# Reading an antibody interface with Chordin

The target is a CHRD domain of Chordin from Xenopus laevis.

Target sequence: RYEKLPVPLAGQFVSPPIRTGSAGHAWVSLDEHCHLHYQIVVTGLGKAEDAALNAHLHGFAELGEVGESSPGHKRLLKGFYGSEAQGSVKDLDLELLGHLSRGTAFIQVSTKLNPRGEIRGQIHIPNS

Starting antibody Fv, numbered sequentially along each chain: VH: QVQLQESGPGLVKPSETLSLTCTVSGFSVSDFVLHWVRQAPGKGLEWLGVIWPGGSTSYNTPFTSRLTISVDTSKNQFSLKLSSVTAADTAVYYCARSLVGSFDHWGQGTLVTVSS VL: EIVLTQSPDFQSVTPKEKVTITCRASQSVSFLLHWYQQKPDQSPKLLIKHASTLVSGIPSRFSGSGSGTDFTLTINSLEAEDAATYYCQQALFLLATFGQGTKLEIK

Folding the sequences together gives this model.
Amino acid sequence: RYEKLPVPLAGQFVSPPIRTGSAGHAWVSLDEHCHLHYQIVVTGLGKAEDAALNAHLHGFAELGEVGESSPGHKRLLKGFYGSEAQGSVKDLDLELLGHLSRGTAFIQVSTKLNPRGEIRGQIHIPNS
Amino acid sequence: QVQLQESGPGLVKPSETLSLTCTVSGFSVSDFVLHWVRQAPGKGLEWLGVIWPGGSTSYNTPFTSRLTISVDTSKNQFSLKLSSVTAADTAVYYCARSLVGSFDHWGQGTLVTVSS
Amino acid sequence: EIVLTQSPDFQSVTPKEKVTITCRASQSVSFLLHWYQQKPDQSPKLLIKHASTLVSGIPSRFSGSGSGTDFTLTINSLEAEDAATYYCQQALFLLATFGQGTKLEIK
């Protein structure tokens, strides 16, 4: 369901918060096979070194908390061409699905300048 | 070589269902957000609705009771059905794909005339 | 519902002049505003995405600016081939909307 989209991505939501000229939005959809479909846009990146974007879906953090970084708690979000991305996460387990439903999952975009996070946003896809 | 191509009848009688298919090549309908947009003669662009990977749809408010958008992954096609048409539904119909809300590729459009 | 209002509706312009078209949104769309060119009997062509990003293959005389509710498309030195109708568009909340269009004619 997309009723709560888009998800804003901002430096103020990184933990600890950072000052950045970058911002973004993410749209997500969870399908009947528990695949998470996403689209992400980032703006405000100036230099080519900033354009080396990595993005992950993380679990196990409230807004403002440092997220769990172990491989079991994050998924790489592939499909970046410049500052736009689309793709799907097809290997969600029950723990990550639980984080999506509770709002303790987040998307974080990292750059060479800010490898621990440039912009971040919480994702909430409640069970109905 | 991304391409989208609309097909369907160019003439539809009032009260019937307008049915169009968009055949795509150069990408999979399962990977992109897909839209229908129309343009009445001499008028502006009117967005009709969207289908996302995984099958979620959203329709422009005036069309929620009459419009269905669906995808056929095996044929790499997506479709529009608009029921109970009137002369006001006469328009050129476009299929398009989007990436993050912008429509980067469009079909060439097909004119559908609603007339007795 | 987000309404996009363009200004002007029509403009007759001499080649080589600077042309400015505006788009105002009824509520903030952040930077998620896009511009299209449509020539007679053709499908729309994406010019500018995300307020200011020029699409590959579009001449550099086109530029976009703005954020929030107020956006501008600029053609710095109008060419005869730029005679067309221009539309702004947003899809922030999954419901895309288009402005009413701005028609440019060459004097």

Every structure and outcome here comes from computation, and none has been measured in an assay.

## Variant 1

Do H:valine 33 to leucine and H:leucine 99 to phenylalanine raise, lower or preserve binding? Together they raise predicted binding slightly over the starting design.

On the heavy chain (H:, with L: for light and no prefix for target residues), H:Val33 in CDR-H1 only grazes Gln39, whereas the longer leucine rests against it. In CDR-H3, H:Phe99 keeps leucine's contacts with Glu84 and Gln86 and adds Ala85. Larger side chains may cover these strands better, though neither edit can take sole credit. Both carry forward into the reference, our best design so far.

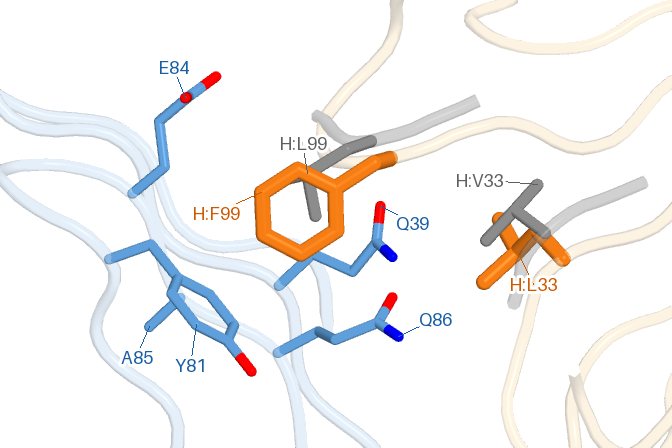
H:leucine 99 to phenylalanine and H:valine 33 to leucine near Gln39, Glu84, Ala85 and Gln86, with old side chains gray, new ones orange and target residues blue. Throughout, dashed lines are the polar contacts of just the one model drawn; the discussion ignores those that don't recur across predictions.

## Variant 2

In which direction does H:phenylalanine 99 to threonine take binding? Sharply downward, by prediction.

H:Phe99 lies across Glu84, Ala85 and Gln86, but with threonine the complex cannot be modelled reliably. A small polar side chain probably cannot replace the ring's broad surface. The reference stands.

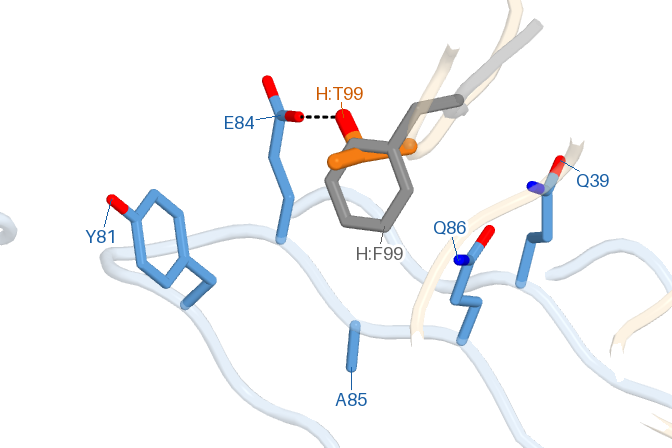
H:phenylalanine 99 to threonine, with Gln39, Tyr81, Glu84, Ala85 and Gln86.

## Variant 3

If we can afford only variants that improve binding, does H:phenylalanine 99 to leucine with L:serine 30 to glycine qualify? It doesn't; predicted binding goes down.

H:Leu99 still meets Glu84 and Gln86 but misses Ala85. In CDR-L1, glycine gives up the faint contact between L:Ser30 and His25. The result fits a preference for phenylalanine at H:99, although glycine's flexibility could also cost something. Neither edit is kept.

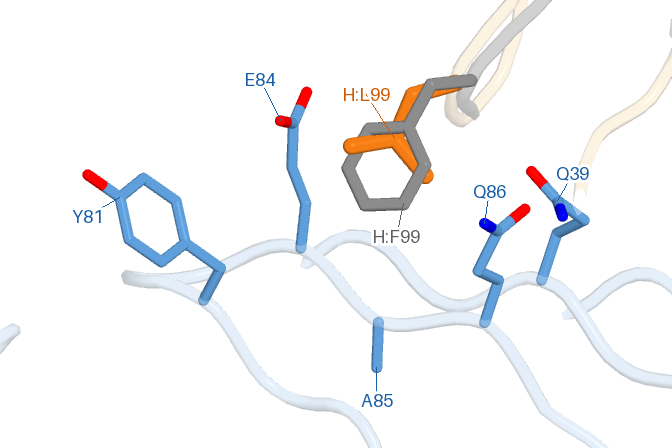
H:phenylalanine 99 to leucine, with Gln39, Tyr81, Glu84, Ala85 and Gln86.

## Variant 4

Is H:aspartate 31 to leucine an improvement or a regression? It is a large regression in computed binding.

In the reference, H:Asp31 of CDR-H1 forms a backbone hydrogen bond with Gln86. The leucine variant yields no trustworthy placement on the target. A backbone bond does not itself explain a side-chain preference, but aspartate may support the loop's shape or suit a watery environment better. It stays.

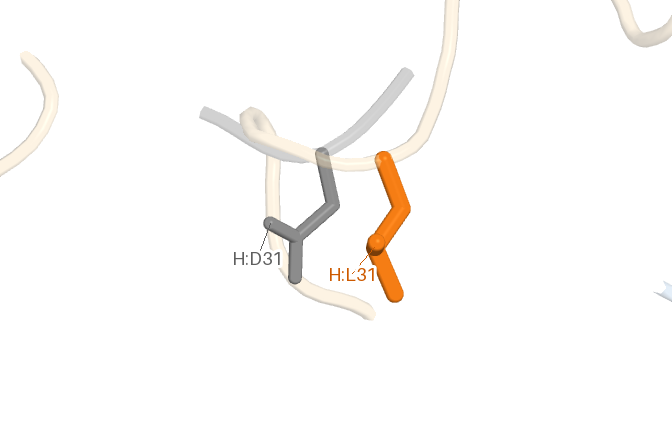
H:aspartate 31 to leucine, with the old binder laid onto the new pose and no target residue near enough to draw.

## Variant 5

Which way does affinity move with L:phenylalanine 93 to tyrosine? Predicted affinity moves upward.

Either ring at this CDR-L3 position sits against Leu5, in a target loop. Elsewhere, H:Trp52 gains contact with Gln39, while H:Ser56 loses a hydrogen bond to Ser29. The added hydroxyl might suit a partly exposed site, but the contacts offer no clear explanation. This variant becomes the reference.

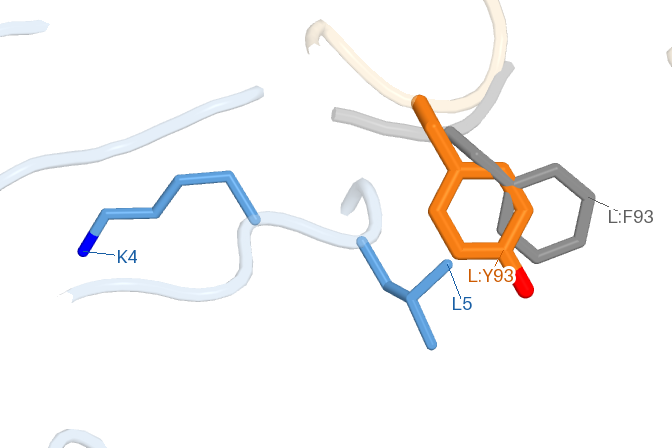
L:phenylalanine 93 to tyrosine beside Lys4 and Leu5.

## Variant 6

How is binding affected by H:serine 58 to asparagine? Negatively, according to the prediction.

H:Ser58 in CDR-H2 has no consistent partner, and asparagine merely brushes Lys4. Meanwhile, L:His50 loses its hydrogen bond to Glu84, H:Trp52 leaves Gln39, and L:Leu94 trades Trp27 for Lys4. The cost may therefore be indirect, arising from a shift in how the binder sits. Serine is retained.

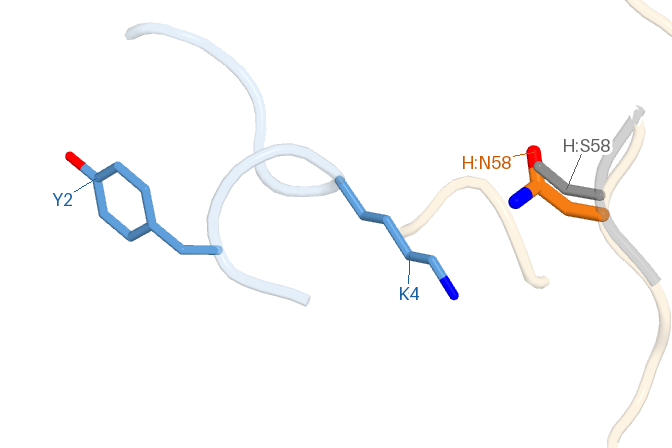
H:serine 58 to asparagine near Tyr2 and Lys4.

## Variant 7

Do H:glycine 54 to asparagine and L:leucine 92 to valine strengthen binding, weaken it or leave it alone? They are predicted to weaken it greatly.

H:Gly54 in CDR-H2 skims the target's Asp31 and His37; asparagine presses on that aspartate and hydrogen-bonds to Ser29. In CDR-L3, L:Val92 preserves leucine's contact with Pro6 and its backbone hydrogen bond to Trp27. However, H:Trp52 leaves Trp27 and Val28 and picks up Tyr2. A side chain at H:54 may displace the loop, though the valine could share the blame. Both edits are dropped.

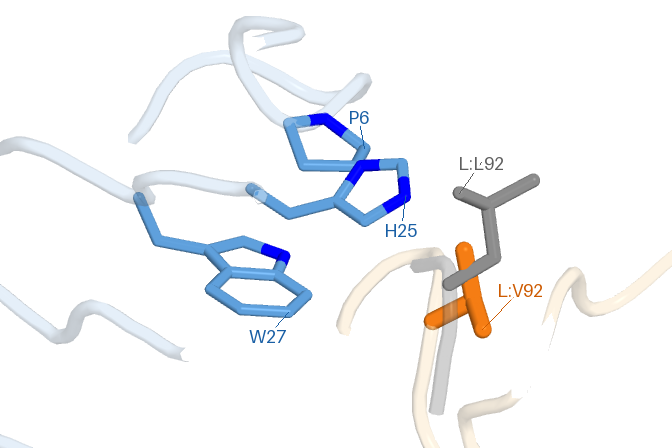
L:leucine 92 to valine, with Pro6, His25 and Trp27.

## Variant 8

Where does binding go with H:glycine 54 to aspartate plus H:serine 58 to asparagine? Modelled binding deteriorates steeply.

H:Asp54 makes only glancing contact with the target's Ser29 and Asp31, and the two aspartates may repel each other. H:Asn58, unlike serine, leans on Tyr2. Again H:Trp52 loses Trp27, and H:Phe32 loses Gln86. Since H:Asn58 alone does less harm, replacing the glycine probably adds to the damage. The reference is unchanged.

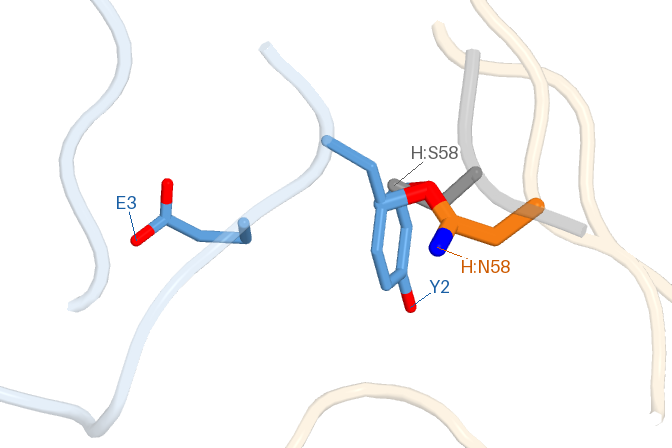
H:serine 58 to asparagine near Tyr2 and Glu3.

## Variant 9

Would H:phenylalanine 32 to tyrosine with H:phenylalanine 99 to tyrosine earn a place on a shortlist of stronger binders? It wouldn't; predicted binding falls.

H:Tyr32 in CDR-H1 keeps phenylalanine's contact with Gln86. H:Tyr99 holds Glu84 and Gln86 but loses Ala85, and both H:Leu33 and H:Trp52 come away from Gln39. One or both hydroxyls may be awkward to accommodate against these strands. The two phenylalanines stay.

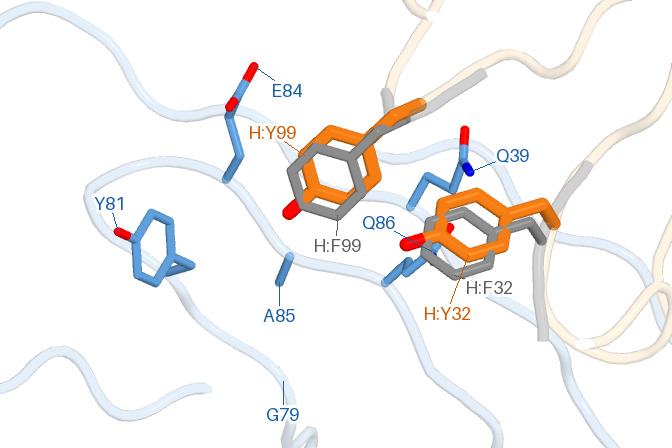
H:phenylalanine 99 to tyrosine and H:phenylalanine 32 to tyrosine, with Gln39, Glu84, Ala85 and Gln86.

## Variant 10

Is H:serine 58 to valine with L:lysine 49 to glycine a step forward or back? It is a long step back in predicted binding.

H:Ser58 has no stable contact to lose, but the framework residue L:Lys49 forms a salt bridge with Glu84, which glycine cannot make. That loss is a plausible cause, though with two edits and no dependable structure we cannot be sure. Neither carries forward.

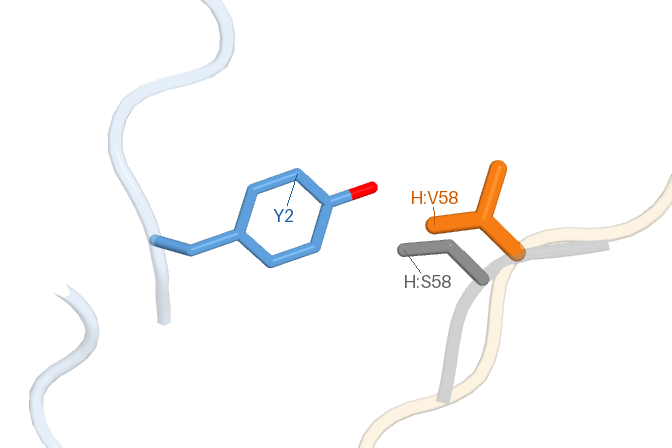
H:serine 58 to valine near Tyr2.

## Variant 11

How does affinity shift with L:lysine 49 to arginine and L:alanine 91 to tryptophan? Computed affinity drops a long way.

The modelled complex is too uncertain to show new contacts. Arginine keeps the charge that pairs L:Lys49 with Glu84 but changes its geometry. L:Ala91 in CDR-L3 already just reaches Trp27, so a bulky tryptophan could crowd that spot. Either edit might be responsible, and both are set aside.

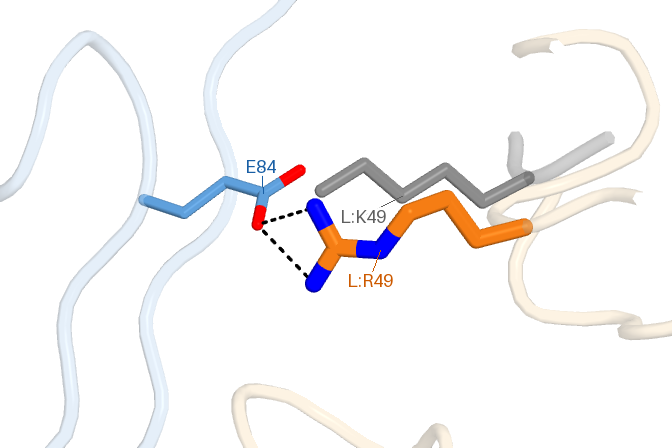
L:lysine 49 to arginine beside Glu84.

## Variant 12

What effect do H:phenylalanine 32 to tyrosine and H:phenylalanine 99 to histidine have on binding? The predicted effect is negative.

The ring at H:32 still meets Gln86. H:His99 keeps Glu84 and Gln86 and even hydrogen-bonds to the glutamate, but it misses Ala85. H:Trp52 also loses Val28 and Gln39, and H:Pro53 its backbone hydrogen bond to His37. The added polar contact apparently fails to repay those losses, so the reference holds.

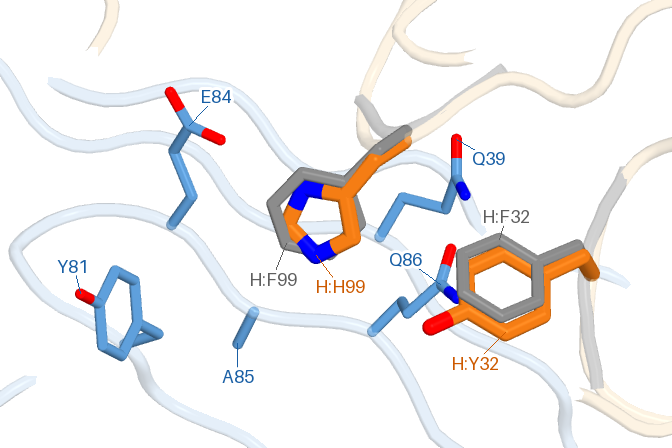
H:phenylalanine 99 to histidine and H:phenylalanine 32 to tyrosine, with Gln39, Glu84, Ala85 and Gln86.

## Variant 13

Does pairing H:phenylalanine 32 to tyrosine with H:serine 56 to phenylalanine raise, lower or preserve binding? It lowers modelled binding.

H:Tyr32 again retains Gln86. In CDR-H2, H:Ser56 lightly touches Ser29, whereas phenylalanine settles against Tyr2. H:Trp52 also engages Tyr2 while losing Gln39, and H:Pro53 no longer rests on His37. The new ring may draw the loop away from the strands, but H:Tyr32, shared with variants 9 and 12, is also a suspect. Neither edit is adopted.

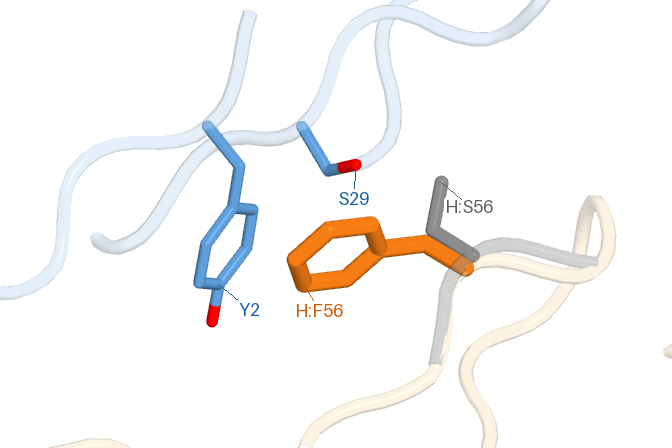
H:serine 56 to phenylalanine near Tyr2 and Ser29.

## Variant 14

In which direction does binding change with L:serine 30 to tyrosine? Slightly upward, in the prediction.

Where L:Ser30 in CDR-L1 hardly reaches His25, tyrosine lies against it. The larger aromatic surface probably supplies packing that serine is too short to offer. This edit is kept.

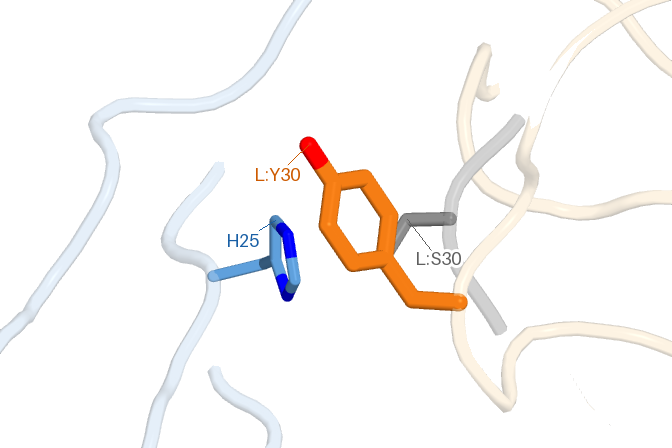
L:serine 30 to tyrosine beside His25.

## What this target wants from a binder

Variant 14 is the best design overall, combining H:Leu33, H:Phe99, L:Tyr30 and L:Tyr93. It is predicted to bind far better than the start, and its interface is modelled with confidence.

Final sequence: VH: QVQLQESGPGLVKPSETLSLTCTVSGFSVSDFLLHWVRQAPGKGLEWLGVIWPGGSTSYNTPFTSRLTISVDTSKNQFSLKLSSVTAADTAVYYCARSFVGSFDHWGQGTLVTVSS VL: EIVLTQSPDFQSVTPKEKVTITCRASQSVYFLLHWYQQKPDQSPKLLIKHASTLVSGIPSRFSGSGSGTDFTLTINSLEAEDAATYYCQQALYLLATFGQGTKLEIK

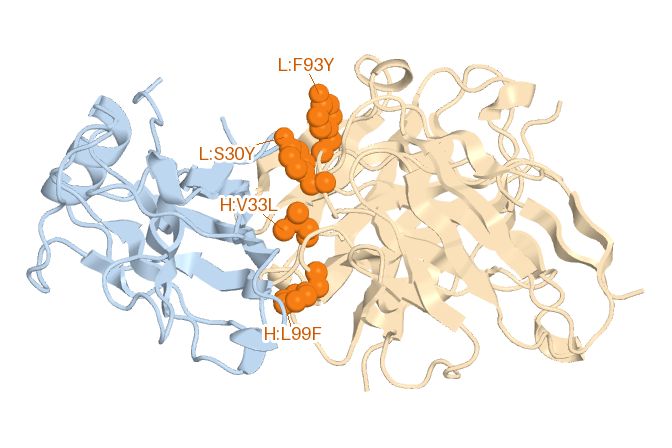
The whole final complex, with the target pale blue, the binder pale orange and side chains that differ from the start as orange spheres.

The predictions favor aromatic and aliphatic side chains laid across the target's strands. H:Phe99 spans Glu84 to Gln86, H:Phe32 meets Gln86, H:Leu33 covers Gln39, and H:Trp52 reaches Trp27, Val28, Ser29, His37 and Gln39. On the light chain, tyrosine is preferred at L:30 against His25 and at L:93 against the loop residue Leu5.

Polar contacts accompany this packing. Glu84 takes a salt bridge from the positively charged L:Lys49 and a hydrogen bond from L:His50. Backbone hydrogen bonds link H:Asp31 to Gln86, H:Pro53 to His37, H:Val100 to Gln39, L:Leu92 to Trp27 and L:Leu94 to Lys4.

The predictions disfavor threonine at H:99, leucine at H:31 and asparagine at H:58, each tested alone. Paired edits argue more tentatively for keeping H:Gly54, H:Ser56 and L:Ala91 small, retaining L:Lys49, and avoiding polar rings at H:32 and H:99. New contacts with Tyr2 deserve caution, since here they always come with lost strand contacts and weaker predicted binding.